Changing a minibinder against a GFA family protein

The target was a GFA family protein from unclassified Roseateles, possibly a single domain of it.

Target sequence: MAATPAGGGCHCGAVVLQIRGTLRPPINCHCGLCRRLSGAAFTTWLSVPVEVLLVQGEAELVSYRPTPNLQRLFCRHCGTHVLTRDARCQHIAGLPAGVMADADVPAPSGEYFTSHKAPWYSLPASAPCFGGNTGVEPLPRPFDAGGTRSRDDDHCHVLMP

Starting binder: DILAFLTYFSSEELKILFEMAQEMRKEAKEEGDDEAREIYEELMYKIHFVAIMQEDAYYKELV

Structure prediction before any mutation:
Amino acid sequence: MAATPAGGGCHCGAVVLQIRGTLRPPINCHCGLCRRLSGAAFTTWLSVPVEVLLVQGEAELVSYRPTPNLQRLFCRHCGTHVLTRDARCQHIAGLPAGVMADADVPAPSGEYFTSHKAPWYSLPASAPCFGGNTGVEPLPRPFDAGGTRSRDDDHCHVLMP
Amino acid sequence: DILAFLTYFSSEELKILFEMAQEMRKEAKEEGDDEAREIYEELMYKIHFVAIMQEDAYYKELV
């Protein structure tokens, strides 16, 4: 099982993905771009070297560029977002984790851009959080105390028991 | 913190750094140096992540 390539694809089956080797832990990105473009509270991203990624049905993919460097690739039949590429870093592809089989995807390693998190969504209590002005600075976990939130958003925004 | 440090680089500088890391990874692979190869691969992932993060600045102007 572990030696078998990881499998995935779009909803309708026109695009099929295979990835050699074990998938890296994904990350959850809460930035405004990720939330708007996915229509969700965050996007769970896998990062994969293109040399281990096999795409069958590539002719069925259509492209959208939300920014000059980014390209999102969708199945033209069912609309599934299958891949994202960055023109500056063409040897690594980004995949939404939801297109891969559940058994192949490790638990996410962290929550990023949590200062931009949707206010209607609550993070898991134990999630490692990253934020600050850069979106990637480690944040301390809030202690179990009833303090008023400061104007400095240096703490992870999670609901703690 | 290498990720936070990388955020100080421009879009073109990140492209250059990614390409350099990729070449160093290629050289390490040809020499059979698995430890160095893995280090450069991790650097490529970190540069890629930071590069994508910079695109969010465009979105911030809309909110």

Every structure and outcome described here was computed, and none was measured.

The first round changed the binder's tyrosine 45 to tryptophan, which was predicted to disfavor binding. From the third helix, tyrosine had rested against the target's Arg24, Ser47, Pro49 and Ile92. Tryptophan kept only Arg24 and Ser47, suggesting that the larger ring fitted this patch poorly. The starting design remained the reference, the design to beat.

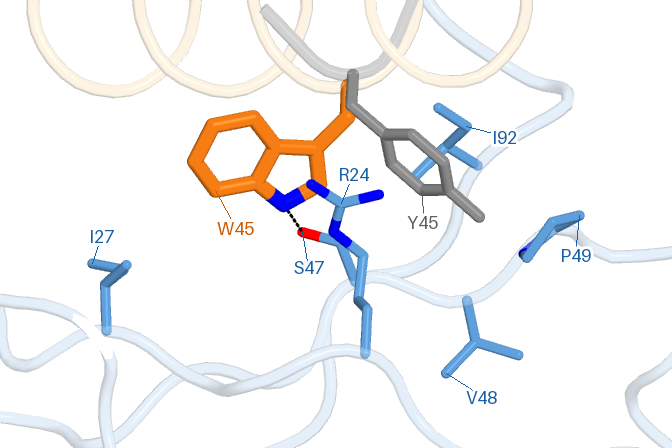
Tyrosine 45 to tryptophan near Arg24, Ser47, Pro49 and Ile92, with the old side chain gray, the new one orange and target residues blue. Each close-up shows one of several predicted models, with close polar atoms joined by dashes; the description keeps to bonds found in a majority of the models.

Round two, leucine 3 to phenylalanine with phenylalanine 18 to valine, was computed to lower affinity. In the first helix, Phe3 added the target's Tyr112 to an existing contact with Val136. In the second, the small Val18 kept the target's Cys89 but lost His91 and Ile92, which may have outweighed that gain.

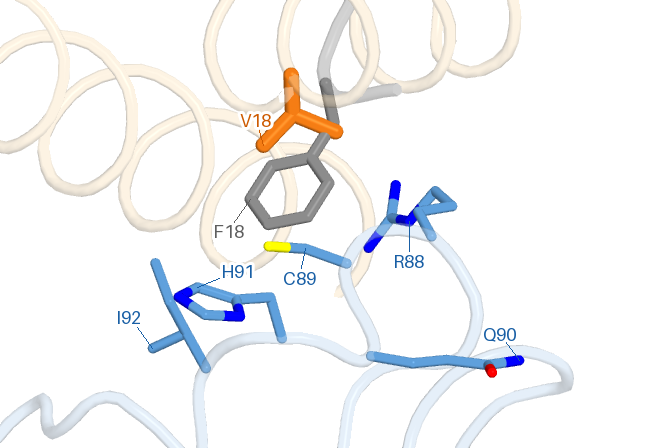
Phenylalanine 18 to valine beside the target's Cys89, His91 and Ile92.

Round three changed alanine 51 to leucine and glutamate 55 to aspartate, both in the third helix, and honestly, the prediction looked like a step backward. Leu51 added side-chain contact with the target's Arg88. The shorter Asp55 still hydrogen-bonded to the target's Thr67 and Asn69, but lost Leu70 and the salt bridge to Arg88. Glutamate's reach probably mattered.

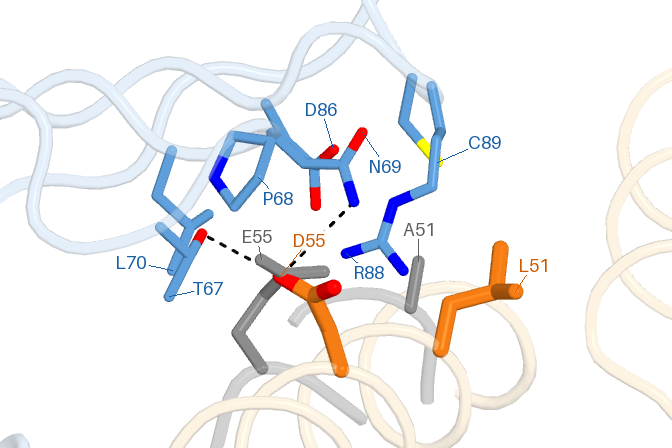
Glutamate 55 to aspartate and alanine 51 to leucine, with the target's Thr67, Asn69, Leu70 and Arg88.

In round four, the binder carrying aspartate 56 to lysine outperformed the reference in predicted binding. Late in the third helix, aspartate had touched the target's Cys31 and hydrogen-bonded to the backbone of Gly32 and Leu33. Lysine gave up those bonds but lay against Cys31, Cys34, Leu70 and Phe113. Its long hydrocarbon stem probably suited this largely nonpolar site. This design became the reference.

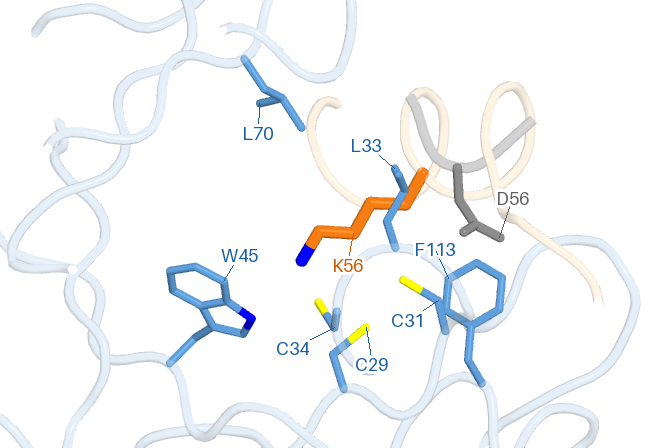
Aspartate 56 to lysine among the target's Cys31, Cys34, Leu70 and Phe113.

Applied to that reference in round five, alanine 51 to glycine with isoleucine 52 to glutamate disfavored modelled binding. Gly51 kept the backbone hydrogen bond to the target's Arg88, but Glu52 only grazed Asp86, which isoleucine had leaned on. An acid beside an acid could be costly, as could glycine's flexibility within a helix.

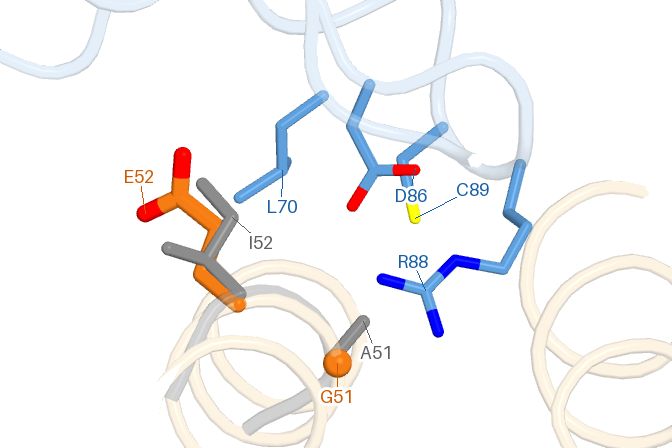
Isoleucine 52 to glutamate and alanine 51 to glycine near the target's Leu70, Asp86 and Arg88.

Round six, tyrosine 45 to lysine with glutamate 61 to glutamine, was predicted to lower affinity sharply. Lys45 lost the ring's contacts and put a positive charge near the target's positive Arg24. Gln61, in the binder's tail, merely brushed the target, so position 45 seemed the likelier cause.

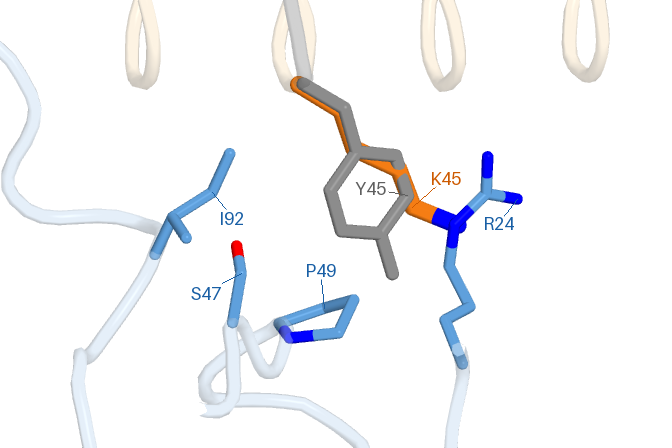
Tyrosine 45 to lysine with the target's Arg24, Ser47, Pro49 and Ile92.

Round seven changed phenylalanine 49 to methionine and lysine 56 to methionine, and the mutant looked like a setback in the model. In the third helix, Phe49 had spanned the target's Ile27, Tyr112 and Val136, whereas methionine held only Tyr112. Met56 stayed by the target's cysteines and gained Leu33, but lost Leu70 and Phe113. Either loss could have been responsible.

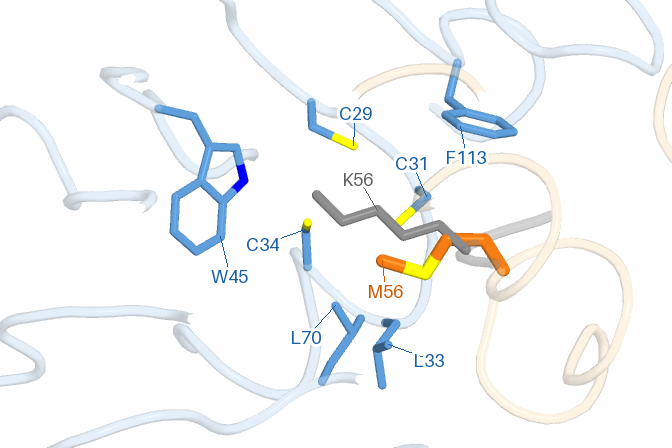
Lysine 56 to methionine near the target's Cys31, Leu33, Cys34, Leu70 and Phe113.

In round eight, the binder with glutamate 42 to aspartate and tyrosine 59 to arginine underperformed the reference in computed binding. Asp42, in the third helix, preserved the salt bridge to the target's Arg24. At that helix's end, Tyr59 had covered the target's Thr67 and Pro68, while arginine scarcely reached Thr67. A flat ring may have suited that loop better.

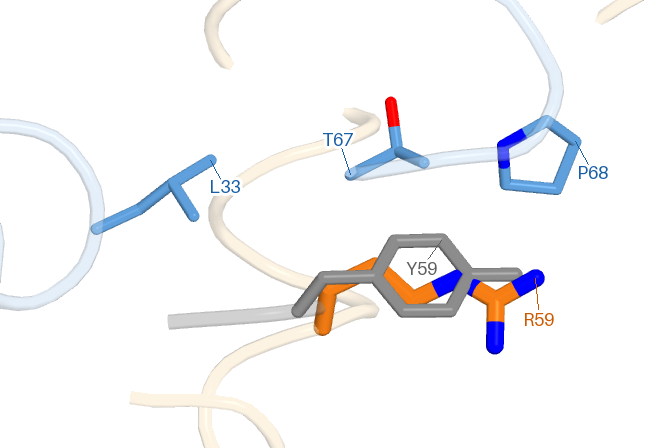
Tyrosine 59 to arginine beside the target's Thr67 and Pro68.

Round nine, glutamate 42 to tryptophan with alanine 51 to tryptophan, was predicted to disfavor binding strongly. Trp42 touched the target's Arg24 but could not form the salt bridge. Trp51 pressed against the target's Arg88, which lost its contacts with the binder's Ser11 and Lys15, perhaps through crowding.

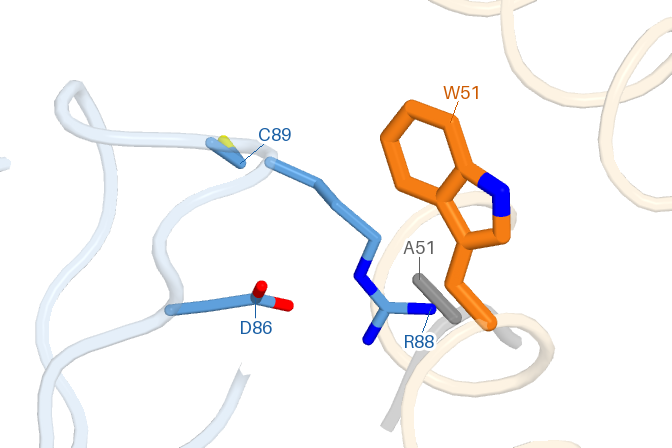
Alanine 51 to tryptophan near the target's Asp86, Arg88 and Cys89.

The round ten variant, glutamate 41 to aspartate with alanine 57 to proline, had lower computed affinity. Neither acid at 41 made steady contact. Ala57 had sat against the target's Phe113 and Thr134, whereas proline met Leu33 instead, and the binder's Glu55 and Lys56 lost interactions with Leu70. Proline lacks a backbone amide hydrogen and may have distorted the third helix.

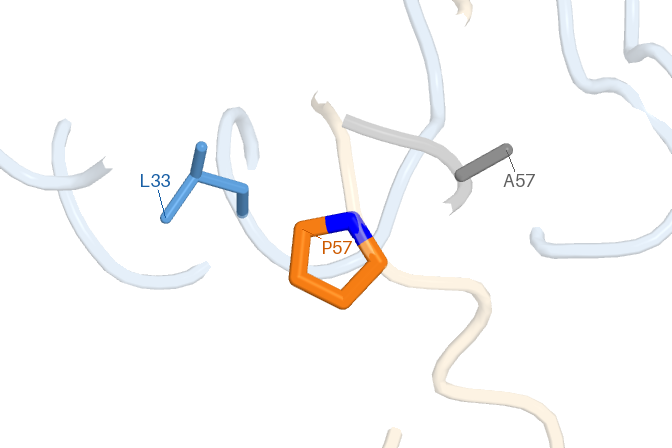
Alanine 57 to proline near the target's Leu33, with the old binder laid onto the new pose.

Round eleven changed histidine 48 to proline and alanine 51 to glycine, and frankly, the prediction looked like a long step backward. Pro48 kept the target's Cys89 but lost Ile92, while Gly51 retained its backbone bond to Arg88. Both residues tend to destabilize helices, and here they sat a turn apart in the main binding helix.

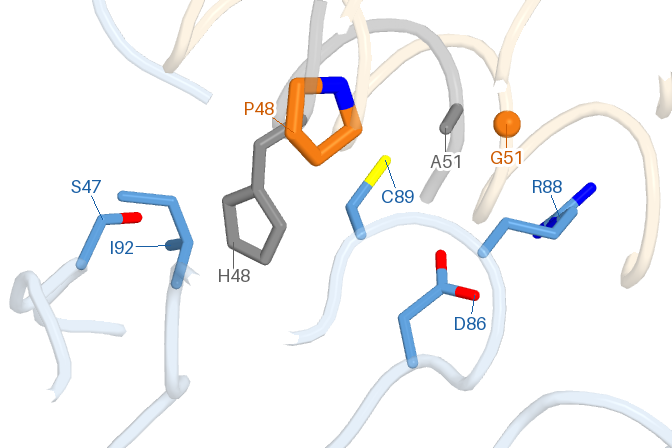
Histidine 48 to proline and alanine 51 to glycine with the target's Arg88, Cys89 and Ile92.

In round twelve, the binder carrying lysine 15 to phenylalanine and glutamate 42 to lysine fell short of the reference in predicted binding. Phe15, in the second helix, lay against the target's Arg88 as lysine had. The charge reversal at 42 removed the salt bridge to the target's Arg24, the more obvious explanation.

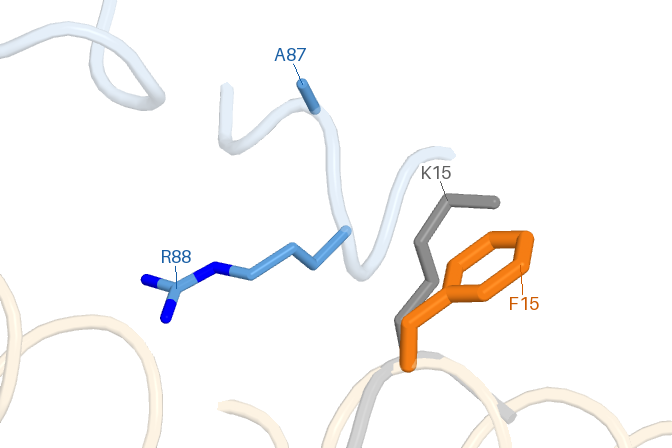
Lysine 15 to phenylalanine beside the target's Ala87 and Arg88.

In round thirteen, serine 11 to tyrosine strongly disfavored modelled binding. Early in the second helix, serine had hydrogen-bonded to the target's Arg88. Tyrosine only leaned on it, and farther away the binder's Met53 lost Tyr112 and Lys56 lost Phe113. This site apparently needed something small and polar.

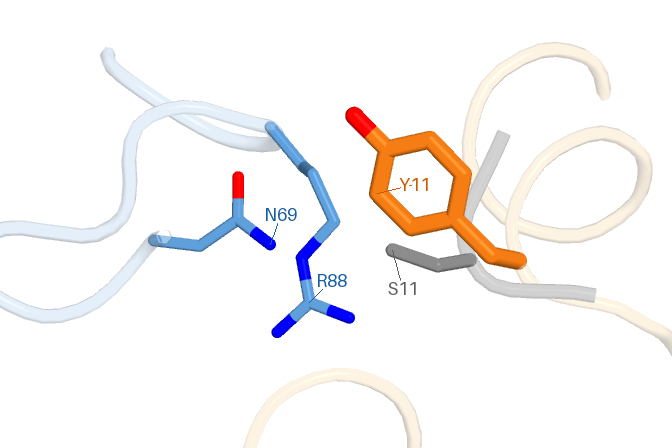
Serine 11 to tyrosine near the target's Asn69 and Arg88.

Round fourteen, glutamine 22 to alanine with tyrosine 59 to valine, was predicted to reduce affinity. Ala22, in the second helix, still touched the target's His91 but could not hydrogen-bond to it. Val59 kept the target's Thr67 and lost Pro68. Both smaller side chains gave something up, so their effects could not be separated.

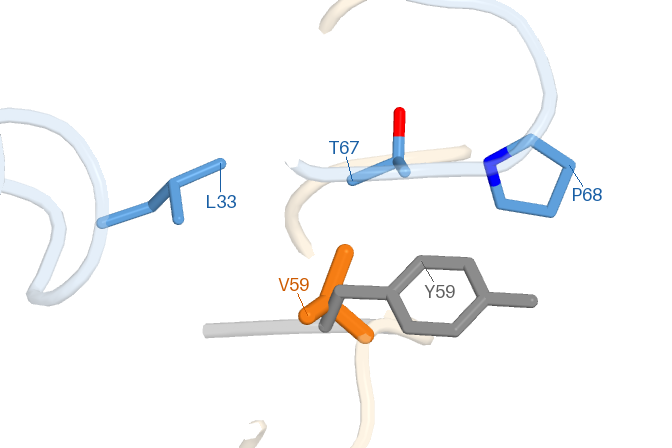
Tyrosine 59 to valine beside the target's Thr67 and Pro68.

Round fifteen changed aspartate 1 to serine and isoleucine 52 to valine, and honestly, the prediction looked like an improvement. At the binder's tip, serine settled against the target's Pro138, which aspartate had only skimmed. Val52 kept the target's Asp86 and added Leu70, perhaps because it fitted more snugly. Both changes passed into the new reference.

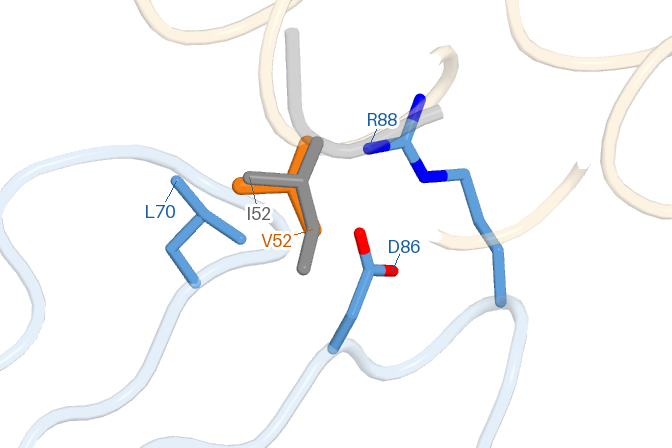
Isoleucine 52 to valine with the target's Leu70, Asp86 and Arg88.

In round sixteen, the binder with tyrosine 45 to phenylalanine and histidine 48 to tyrosine surpassed the reference in computed binding. Phe45 kept the old contacts and added the target's Val48, as though the patch preferred a ring without a hydroxyl. Tyr48 kept the target's Cys89 and Ile92, reached Ser47, and hydrogen-bonded to the backbone of Gly94. Either or both could have helped, and this became the reference.

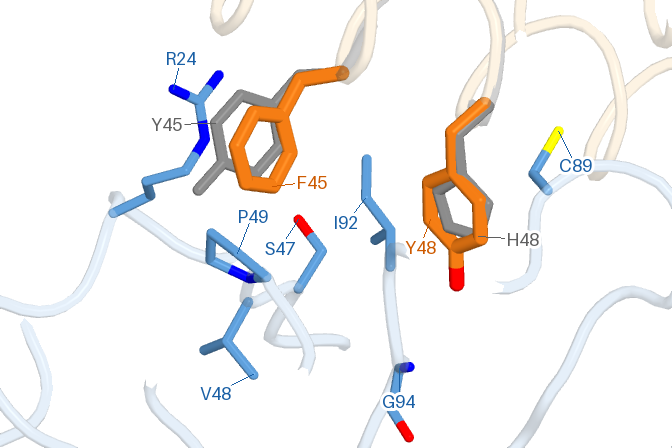
Tyrosine 45 to phenylalanine and histidine 48 to tyrosine against the target's Ser47, Val48, Ile92 and Gly94.

In round seventeen, alanine 4 to tyrosine was predicted to be about neutral for binding. The first-helix ring rested on the target's Glu137, which alanine had hardly reached, but this contact seemed to add little. The reference stayed unchanged.

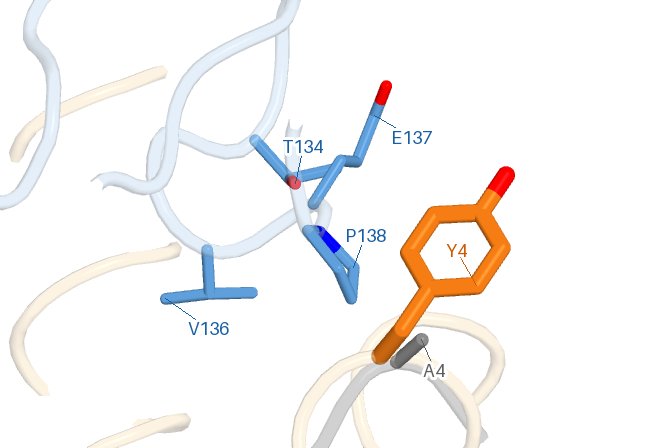
Alanine 4 to tyrosine near the target's Val136, Glu137 and Pro138.

Round eighteen, phenylalanine 45 to tyrosine with tyrosine 59 to arginine, had much lower predicted affinity. The restored Tyr45 lost the target's Val48 and Pro49. Arg59 left Thr67 and Pro68 for the target's Leu33 and the backbone of Pro66. Arg59 had also featured in round eight's loss, so the hydroxyl could not be singled out.

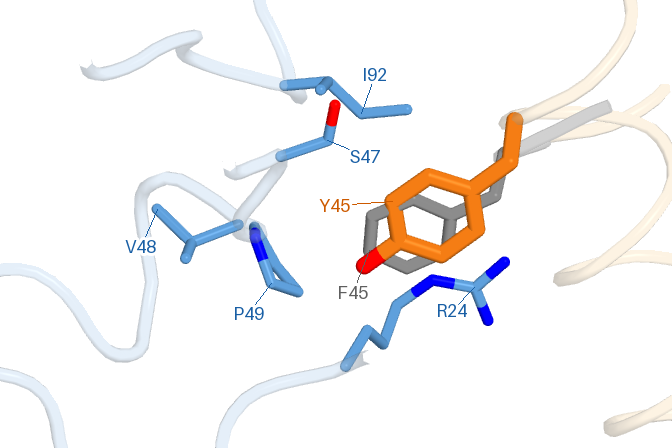
Phenylalanine 45 to tyrosine with the target's Arg24, Ser47, Val48, Pro49 and Ile92.

Round nineteen changed glutamate 41 to aspartate and phenylalanine 49 to tyrosine, and the model showed a major step backward. The binder shifted on the target. Asp41, whose predecessor had sat near the target's like-charged Glu51, now met His91. Tyr49 left Ile27 and Tyr112 for Gly135 and the target's tail, and the binder's Ser11 and Lys15 lost Arg88. The original nonpolar site may not have tolerated a hydroxyl.

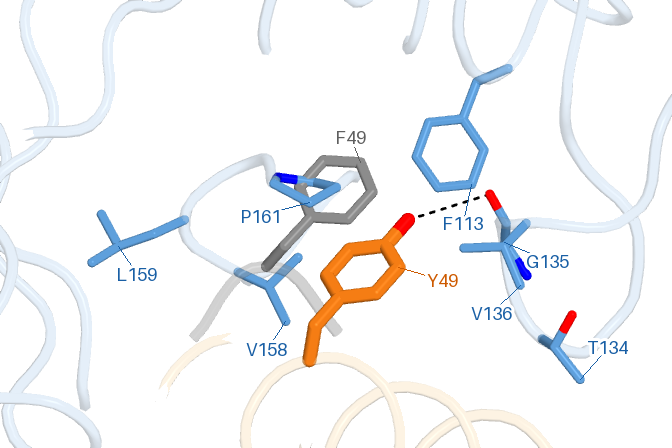
Phenylalanine 49 to tyrosine near the target's Gly135, Val136, Val158 and Pro161.

The best design overall came from round sixteen and carried Ser1, Phe45, Tyr48, Val52 and Lys56. Its predicted binding was far better than the starting design's, with a confidently modelled interface.

Final binder: SILAFLTYFSSEELKILFEMAQEMRKEAKEEGDDEAREIYEELMFKIYFVAVMQEKAYYKELV

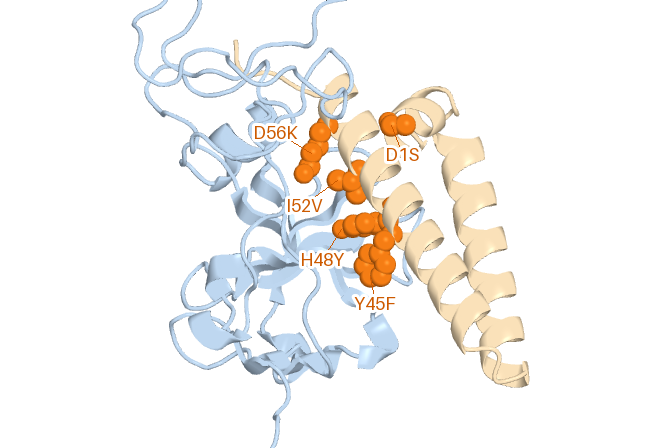
The final complex, with the target pale blue, the binder pale orange and side chains that differ from the start as orange spheres.

Taken together, the predictions favored an unbroken third helix carrying most of the interface, though paired changes left many individual preferences uncertain. They favored Phe45 by the target's Val48 and Pro49, Tyr48 reaching its Gly94 backbone, and Phe49 against its Ile27, Tyr112 and Val136. Farther along, they favored a compact nonpolar Val52, a long Lys56 beside the target's cysteines, and Tyr59 over its Pro68. The target's Arg88 was best served by the binder's small Ser11, small Ala51 and long acidic Glu55, and its Arg24 by an acid at 42. From the second helix, Phe18 and Gln22 covered the target's His91.

The predictions argued against bulk at binder positions 11 and 51, positive charge facing the target's Arg24, an acid facing its Asp86, tryptophan at 45, tyrosine at 49, and proline or glycine within the binding helix.